Shaping a minibinder against a bacterial DUF433 protein

A tryptophan sits on a helix of our target, a bacterial DUF433 domain-containing protein, with tyrosines and histidines nearby. Facing it is a helical minibinder of 94 residues. Every structure and binding effect we discuss comes from prediction, and none from a laboratory measurement.

Here is the target: MKNGIDGILVSSPETCGGRIRIDGTRITVQQIAVWYKQGYSPEELADHYPHLTLAQVYTALAYYHANKSEIETALVYEKQEAERLEREYMKMRSRNHADSLIC

And the starting binder: SSRRRIRRLLREIRNLRYAVRVFLPDLLADDDDDDDEDSRQNLRMLERFVKSLQRVLDKLEADGDADEEDLAEARRELEERRAQVEHIRRQRRQ

Folding the sequences together gives this model.
Amino acid sequence: MKNGIDGILVSSPETCGGRIRIDGTRITVQQIAVWYKQGYSPEELADHYPHLTLAQVYTALAYYHANKSEIETALVYEKQEAERLEREYMKMRSRNHADSLIC
Amino acid sequence: SSRRRIRRLLREIRNLRYAVRVFLPDLLADDDDDDDEDSRQNLRMLERFVKSLQRVLDKLEADGDADEEDLAEARRELEERRAQVEHIRRQRRQ
Repeated sequence: MKNGIDGILVSSPETCGGRIRIDGTRITVQQIAVWYKQGYSPEELADHYPHLTLAQVYTALAYYHANKSEIETALVYEKQEAERLEREYMKMRSRNHADSLIC
Repeated sequence: SSRRRIRRLLREIRNLRYAVRVFLPDLLADDDDDDDEDSRQNLRMLERFVKSLQRVLDKLEADGDADEEDLAEARRELEERRAQVEHIRRQRRQ
């Protein structure tokens, strides 16, 4: 079996909430885009994810650029949700000092 | 300018806040060893990013031109992200 570009990205309803990801991993295009927007080069990303090839990283970034509006909208939604949950978490922390969890 | 640089840093730290949420389902999913390795790689990336932001903050503090309220907020928010990442690491280690 040859690894073509067509088989590099996959989505499924049961994995990562249906978000598009690199096949065989739980690493989503959205996650790669987060790091890329922070200034990581594709080569740096491939170094930090040693199971990813440079082809997989570039394919994820190509998808991000081709679908930038969709992915950016999803990131904005996650930002708004995170801000809402953090406000609820901060209220919970104020009432409960013990056993605070992540987030 | 320093004002533009500190505002950019604050934006990056706040983006890390919801970036942690984007990674959180993966980081807490405890299925198989293969999935665990991807989660460890994502955790290492978060740790490296926190360290990178700390270096930027340290440089802005050394420059002395940035607004003190912005620096204090950046320091507090970055400390929260570091504590959050450390908490995740401890949970996975058990």

Initially, the binder's first two helices lie against the target, with Phe23, Met45, Leu46 and Phe49 around target Trp35. Each variant is built on the best design so far, which we call the reference.

We begin with E80P, in the binder's third helix, where Glu80 grazes target Met90. Predicted recognition of the target improves, so this becomes the reference. The proline has no lasting contact, but the pose shifts and binder Glu12 gains a hydrogen bond to target Gln38. Any benefit is probably indirect.

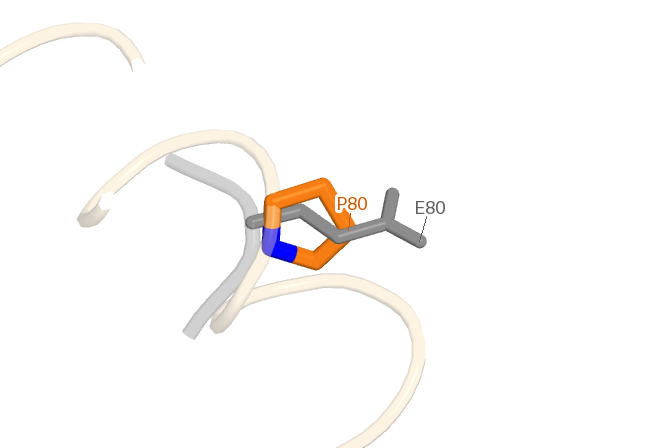
E80P, old binder overlaid on the new pose, with the old side chain gray and the new orange; target residues, blue in these close-ups, are too distant to appear. Throughout, dashed lines are the polar contacts of just the one model drawn; the text follows the consensus of the predictions, so the two can differ.

Next come K59R and Q84T. Lys59, in helix two, has no stable partner, and Gln84, in helix three, brushes target Glu86. The prediction places the pair above the reference, and we keep both. Arg59 remains unengaged and Thr84 only skims target Tyr89, so the contacts leave the gain unexplained.

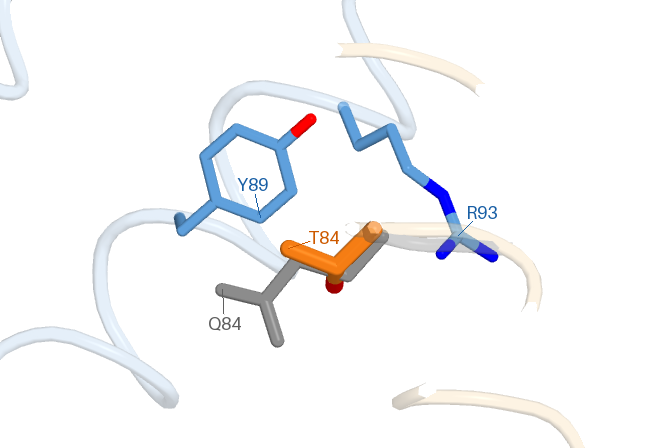
Q84T near target Tyr89 and Arg93, old binder overlaid on the new pose.

Q41I replaces a helix-two glutamine that hydrogen-bonds to the backbone of target His48 and rests against that residue and Tyr49. In terms of binding, the edit is predicted to make a superior binder, and it stays. Ile41 lies against Tyr49 without the hydrogen bond, suggesting that this aromatic surface suits a nonpolar neighbor.

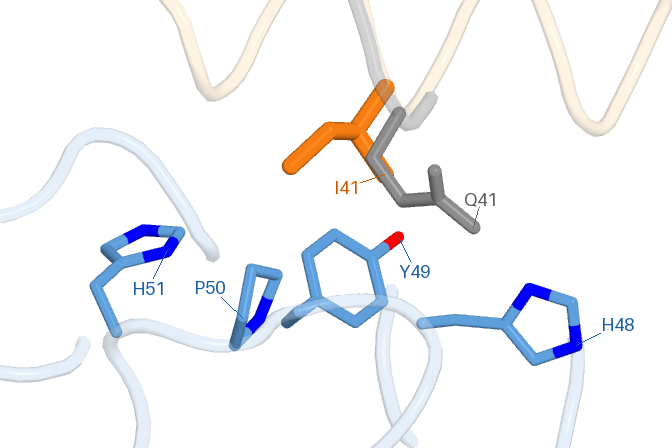
Q41I beside target His48, Tyr49, Pro50 and His51.

Now take N15D, N42S, P80A and A83S together. Asn15 hydrogen-bonds to target Gln38, and Asn42 to target Gln31 and Tyr49, while Pro80 and Ala83 lightly touch the target's last helix. Set against the reference, this is a far weaker predicted binder, and we discard it. The pose moves, Asp15 loses its hydrogen bond, and Ser42 keeps only the one to Tyr49. Serine may be too short to bridge both partners, but we cannot single out an edit.

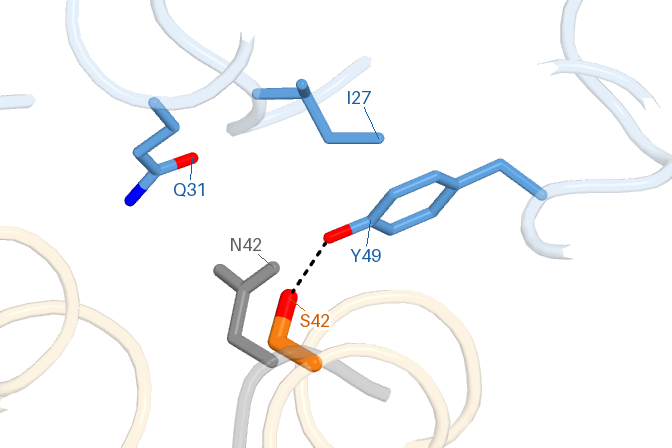
N42S among target Ile27, Gln31 and Tyr49.

D38S alters a helix-two aspartate that touches target Ile27 and hydrogen-bonds to His51 and the Arg26 backbone. Computed binding afterward is about the same, so Asp38 stays. Serine retains Ile27 and His51, which may be enough here.

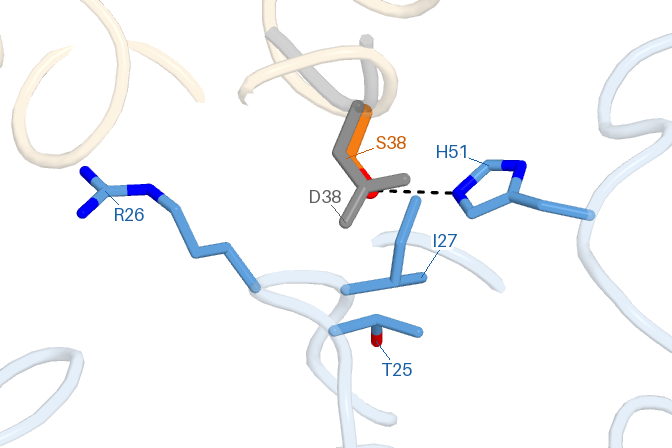
D38S with target Thr25, Arg26, Ile27 and His51.

Consider N15E, Y18Q, D34P and A83Q. In helix one, Asn15 bonds to target Gln38 and Tyr18 leans on target Val34 and Leu75. Loop residue Asp34 has no regular partner, and Ala83 grazes target Met90 and Arg93. Binding-wise, the variant is predicted to be improved, and all its edits carry forward. Positions 15 and 18 loosen their contacts and Pro34 stays free, but Gln83 settles against Met90 and hydrogen-bonds to Arg93. Binder Leu24 and Ile88 also reach target Leu85 and Tyr89. A closer hold on that helix could explain the gain, though no edit is isolated.

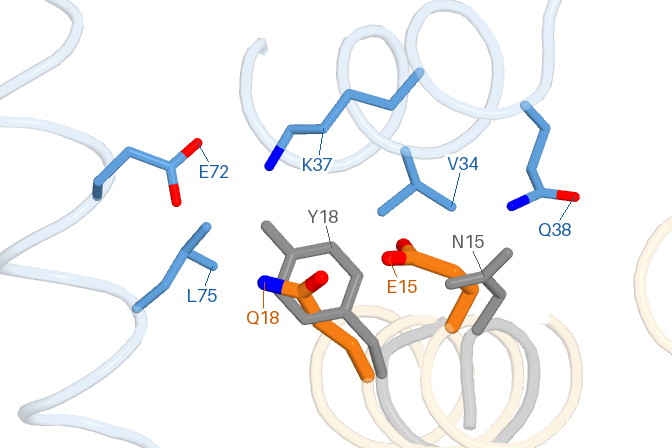
Y18Q and N15E near target Val34, Lys37, Gln38, Glu72 and Leu75.

D26A changes a helix-one aspartate that touches target Cys16, forms a salt bridge with Arg19 and hydrogen-bonds to Gln31. Predicted recognition is poorer than in the reference, so we keep Asp26. Alanine merely brushes target Arg26 and Gln31, presumably because a methyl group supplies neither charge nor a hydrogen-bond acceptor.

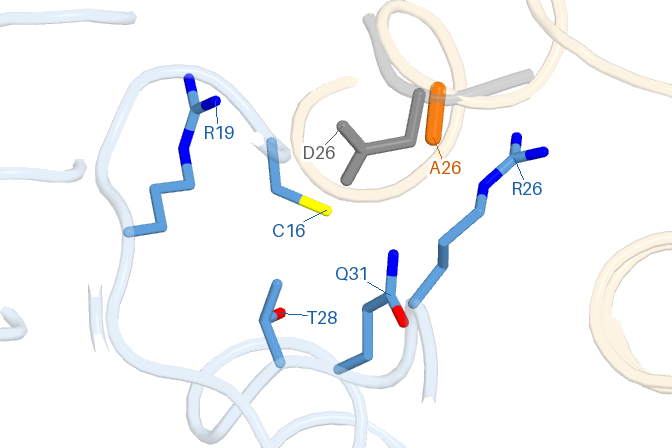
D26A facing target Cys16, Arg19, Arg26 and Gln31.

The next variant combines V22A, F23L, I41T and F49M. Val22 and Phe23 together cover target Gln30, Gln31, Val34 and Trp35; Ile41 meets His48 and Tyr49; Phe49 meets Trp35 and Gln38. The prediction puts it far below the reference, and we drop it. No reliable pose emerges, so we cannot describe new contacts. Shrinking several hydrophobic side chains at once plausibly undermines the fit.

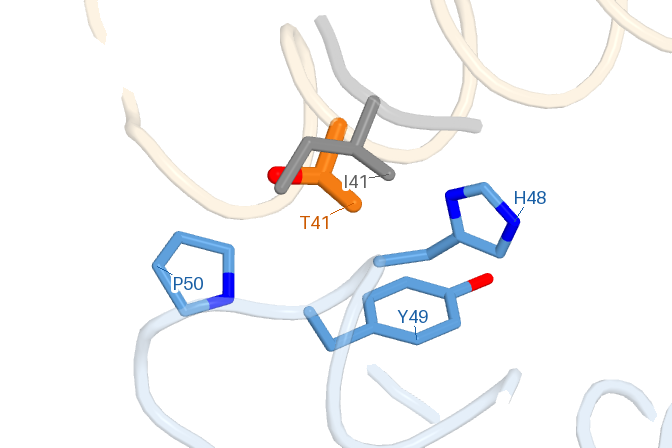
I41T with target His48, Tyr49 and Pro50.

D31L replaces a loop aspartate salt-bridged to target Arg26. For binding, this presumably leaves us on par with the reference, which stands. Leu31 just reaches target Tyr89, while binder Asp30 takes over the salt bridge. The acidic loop seems to have partners to spare.

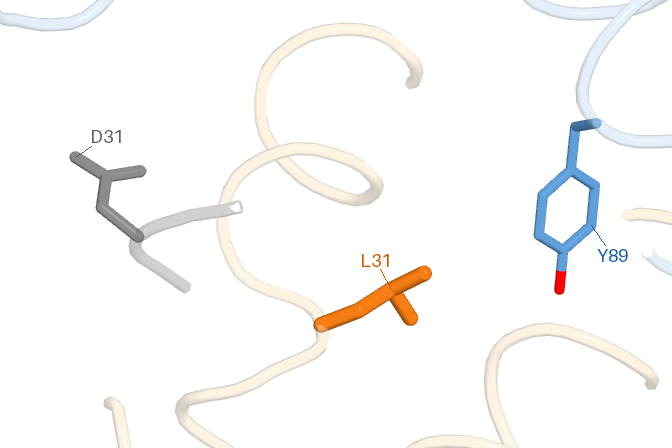
D31L near target Tyr89, old binder overlaid on the new pose.

F23W enlarges the helix-one ring lying against target Gln31, Val34 and Trp35. Compared with the reference, it is expected to be a much weaker binder, so Phe23 remains. The new tryptophan contacts target Ile27 and Gln31, abandoning Val34 and Trp35. It is probably too bulky to sit where phenylalanine does.

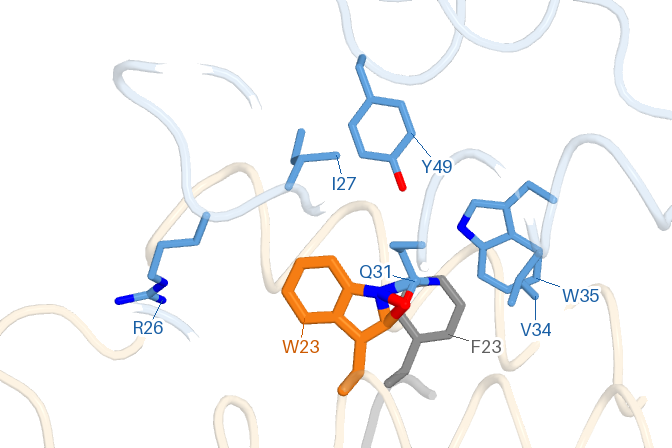
F23W among target Ile27, Gln31, Val34 and Trp35.

Now we have E37D, I41R, R44H and P80H. Ile41 rests on target His48 and Tyr49. The others make glancing contacts: Glu37 with target Pro50 and His51, Arg44 with His48, and Pro80 with Glu86 and Met90. Predicted binding is far weaker, and none is kept. Arg41 bonds to the His48 backbone and touches Pro50 but leaves Tyr49, while the other new residues disengage. Losing nonpolar cover on Tyr49 may contribute, although the edits are confounded.

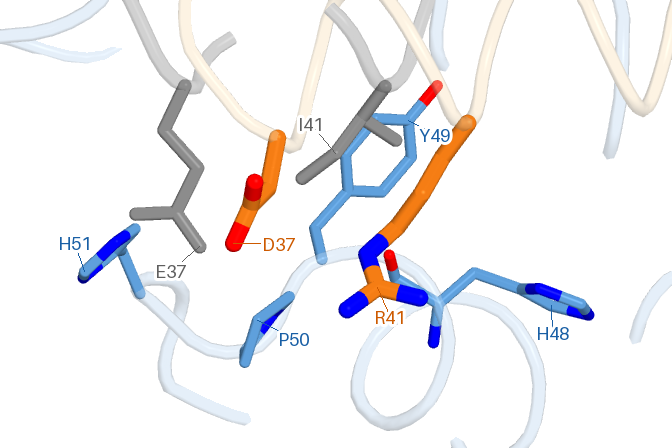
I41R and E37D beside target His48, Tyr49, Pro50 and His51.

L24M changes a helix-one leucine nestled against target Leu85 and Glu86. Binding-wise, the prediction is essentially unchanged, and we retain leucine. Methionine finds no consistent partner, but binder Asp26 and Asp32 gain contacts with target Arg26, perhaps compensating.

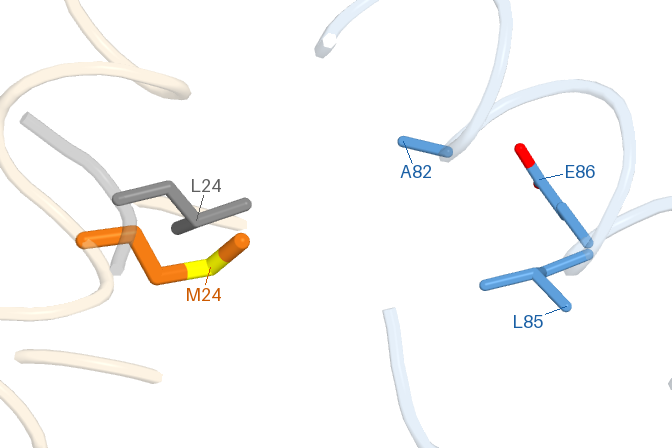
L24M near target Ala82, Leu85 and Glu86.

H87I takes us to helix three, where His87 lies against target Tyr89 and Arg93. Predicted recognition about equals that of the reference, which we keep. Isoleucine touches the same residues, so the histidine ring appears dispensable.

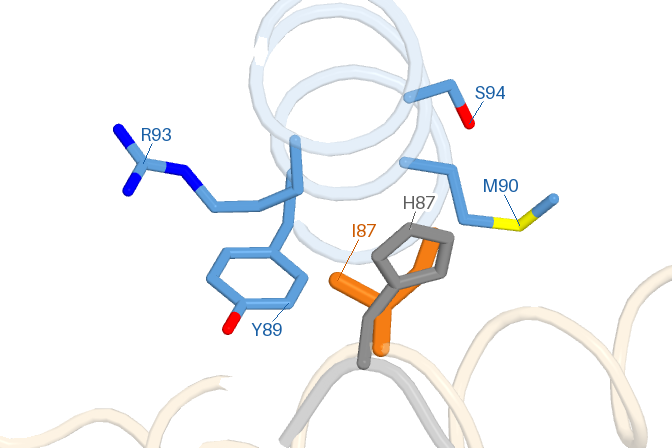
H87I with target Tyr89, Met90 and Arg93.

E37I replaces the helix-two glutamate that skims target Pro50 and His51. The prediction places it level with the reference, so Glu37 stays. Isoleucine sits more firmly on His51, but that contact apparently adds little.

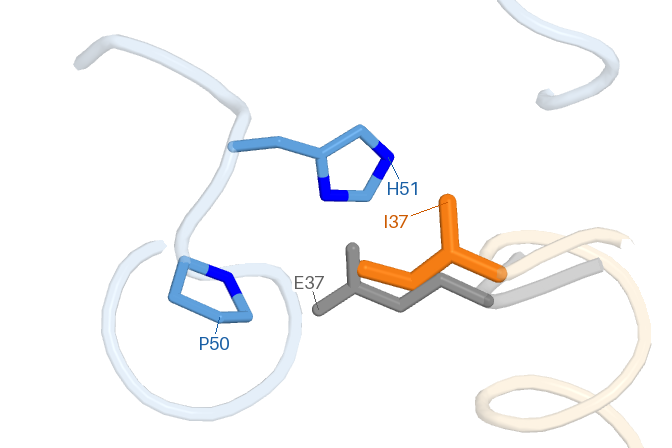
E37I beside target Pro50 and His51.

H87W puts a larger ring where histidine meets target Tyr89 and Arg93. The binder is expected to be on par with the reference, and the edit is left out. Tryptophan keeps both partners while binder Ile88 loses Tyr89, so extra bulk seems to offer no net advantage.

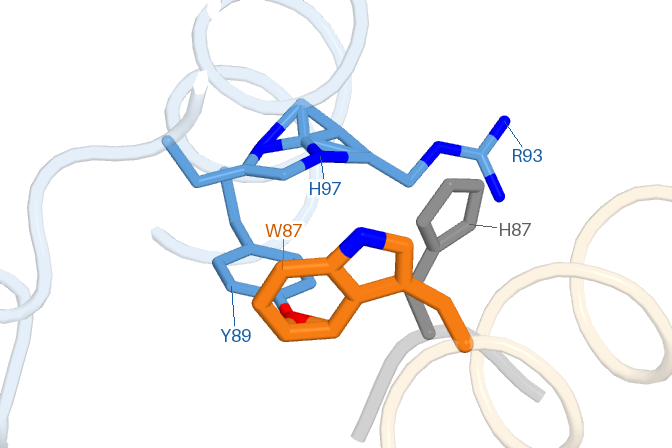
H87W near target Tyr89, Arg93 and His97.

H87E puts an acid in place of that same histidine against target Tyr89 and Arg93. Set against the reference, this is a stronger predicted binder, and we adopt it. Glutamate keeps both contacts and adds target Met90. Since isoleucine and tryptophan make no clear difference, negative charge near Arg93 may be what helps, although no salt bridge is seen.

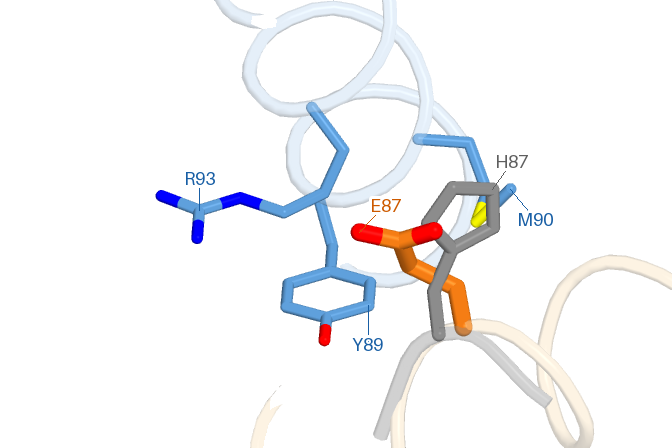
H87E with target Tyr89, Met90 and Arg93.

That gives our best design, carrying N15E, Y18Q, D34P, Q41I, K59R, E80P, A83Q, Q84T and H87E. It is predicted to bind far better than the start, with a confidently modelled interface.

Its sequence is: SSRRRIRRLLREIRELRQAVRVFLPDLLADDDDPDDEDSRINLRMLERFVKSLQRVLDRLEADGDADEEDLAEARRELEPRRQTVEEIRRQRRQ

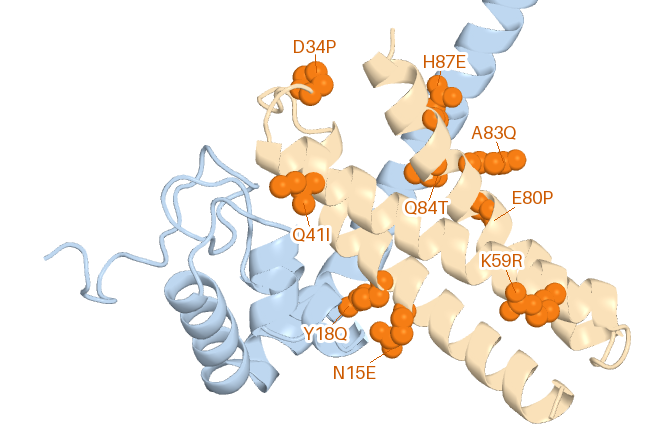
The final complex, target pale blue and binder pale orange, with side chains that differ from the start as orange spheres.

So what does this target want? The predictions favor a hydrophobic center, with binder Val22, Phe23, Met45 and Phe49 covering the patch around target Val34 and Trp35, and Ile41 on Tyr49. Beside it, they favor an acid at binder position 26 for target Arg19 and Gln31, and retain Asn42 bridging Gln31 and Tyr49, though that asparagine is never tested alone. Along the target's last helix, they favor glutamate at binder position 87 near Arg93, with Thr84, Ile88 and Gln91 adding contacts.

Binder positions 24, 31, 37 and 38 tolerate the single edits tried there. What the predictions advise against is enlarging Phe23 to tryptophan, stripping the acid from position 26, or shrinking the central hydrophobic side chains together.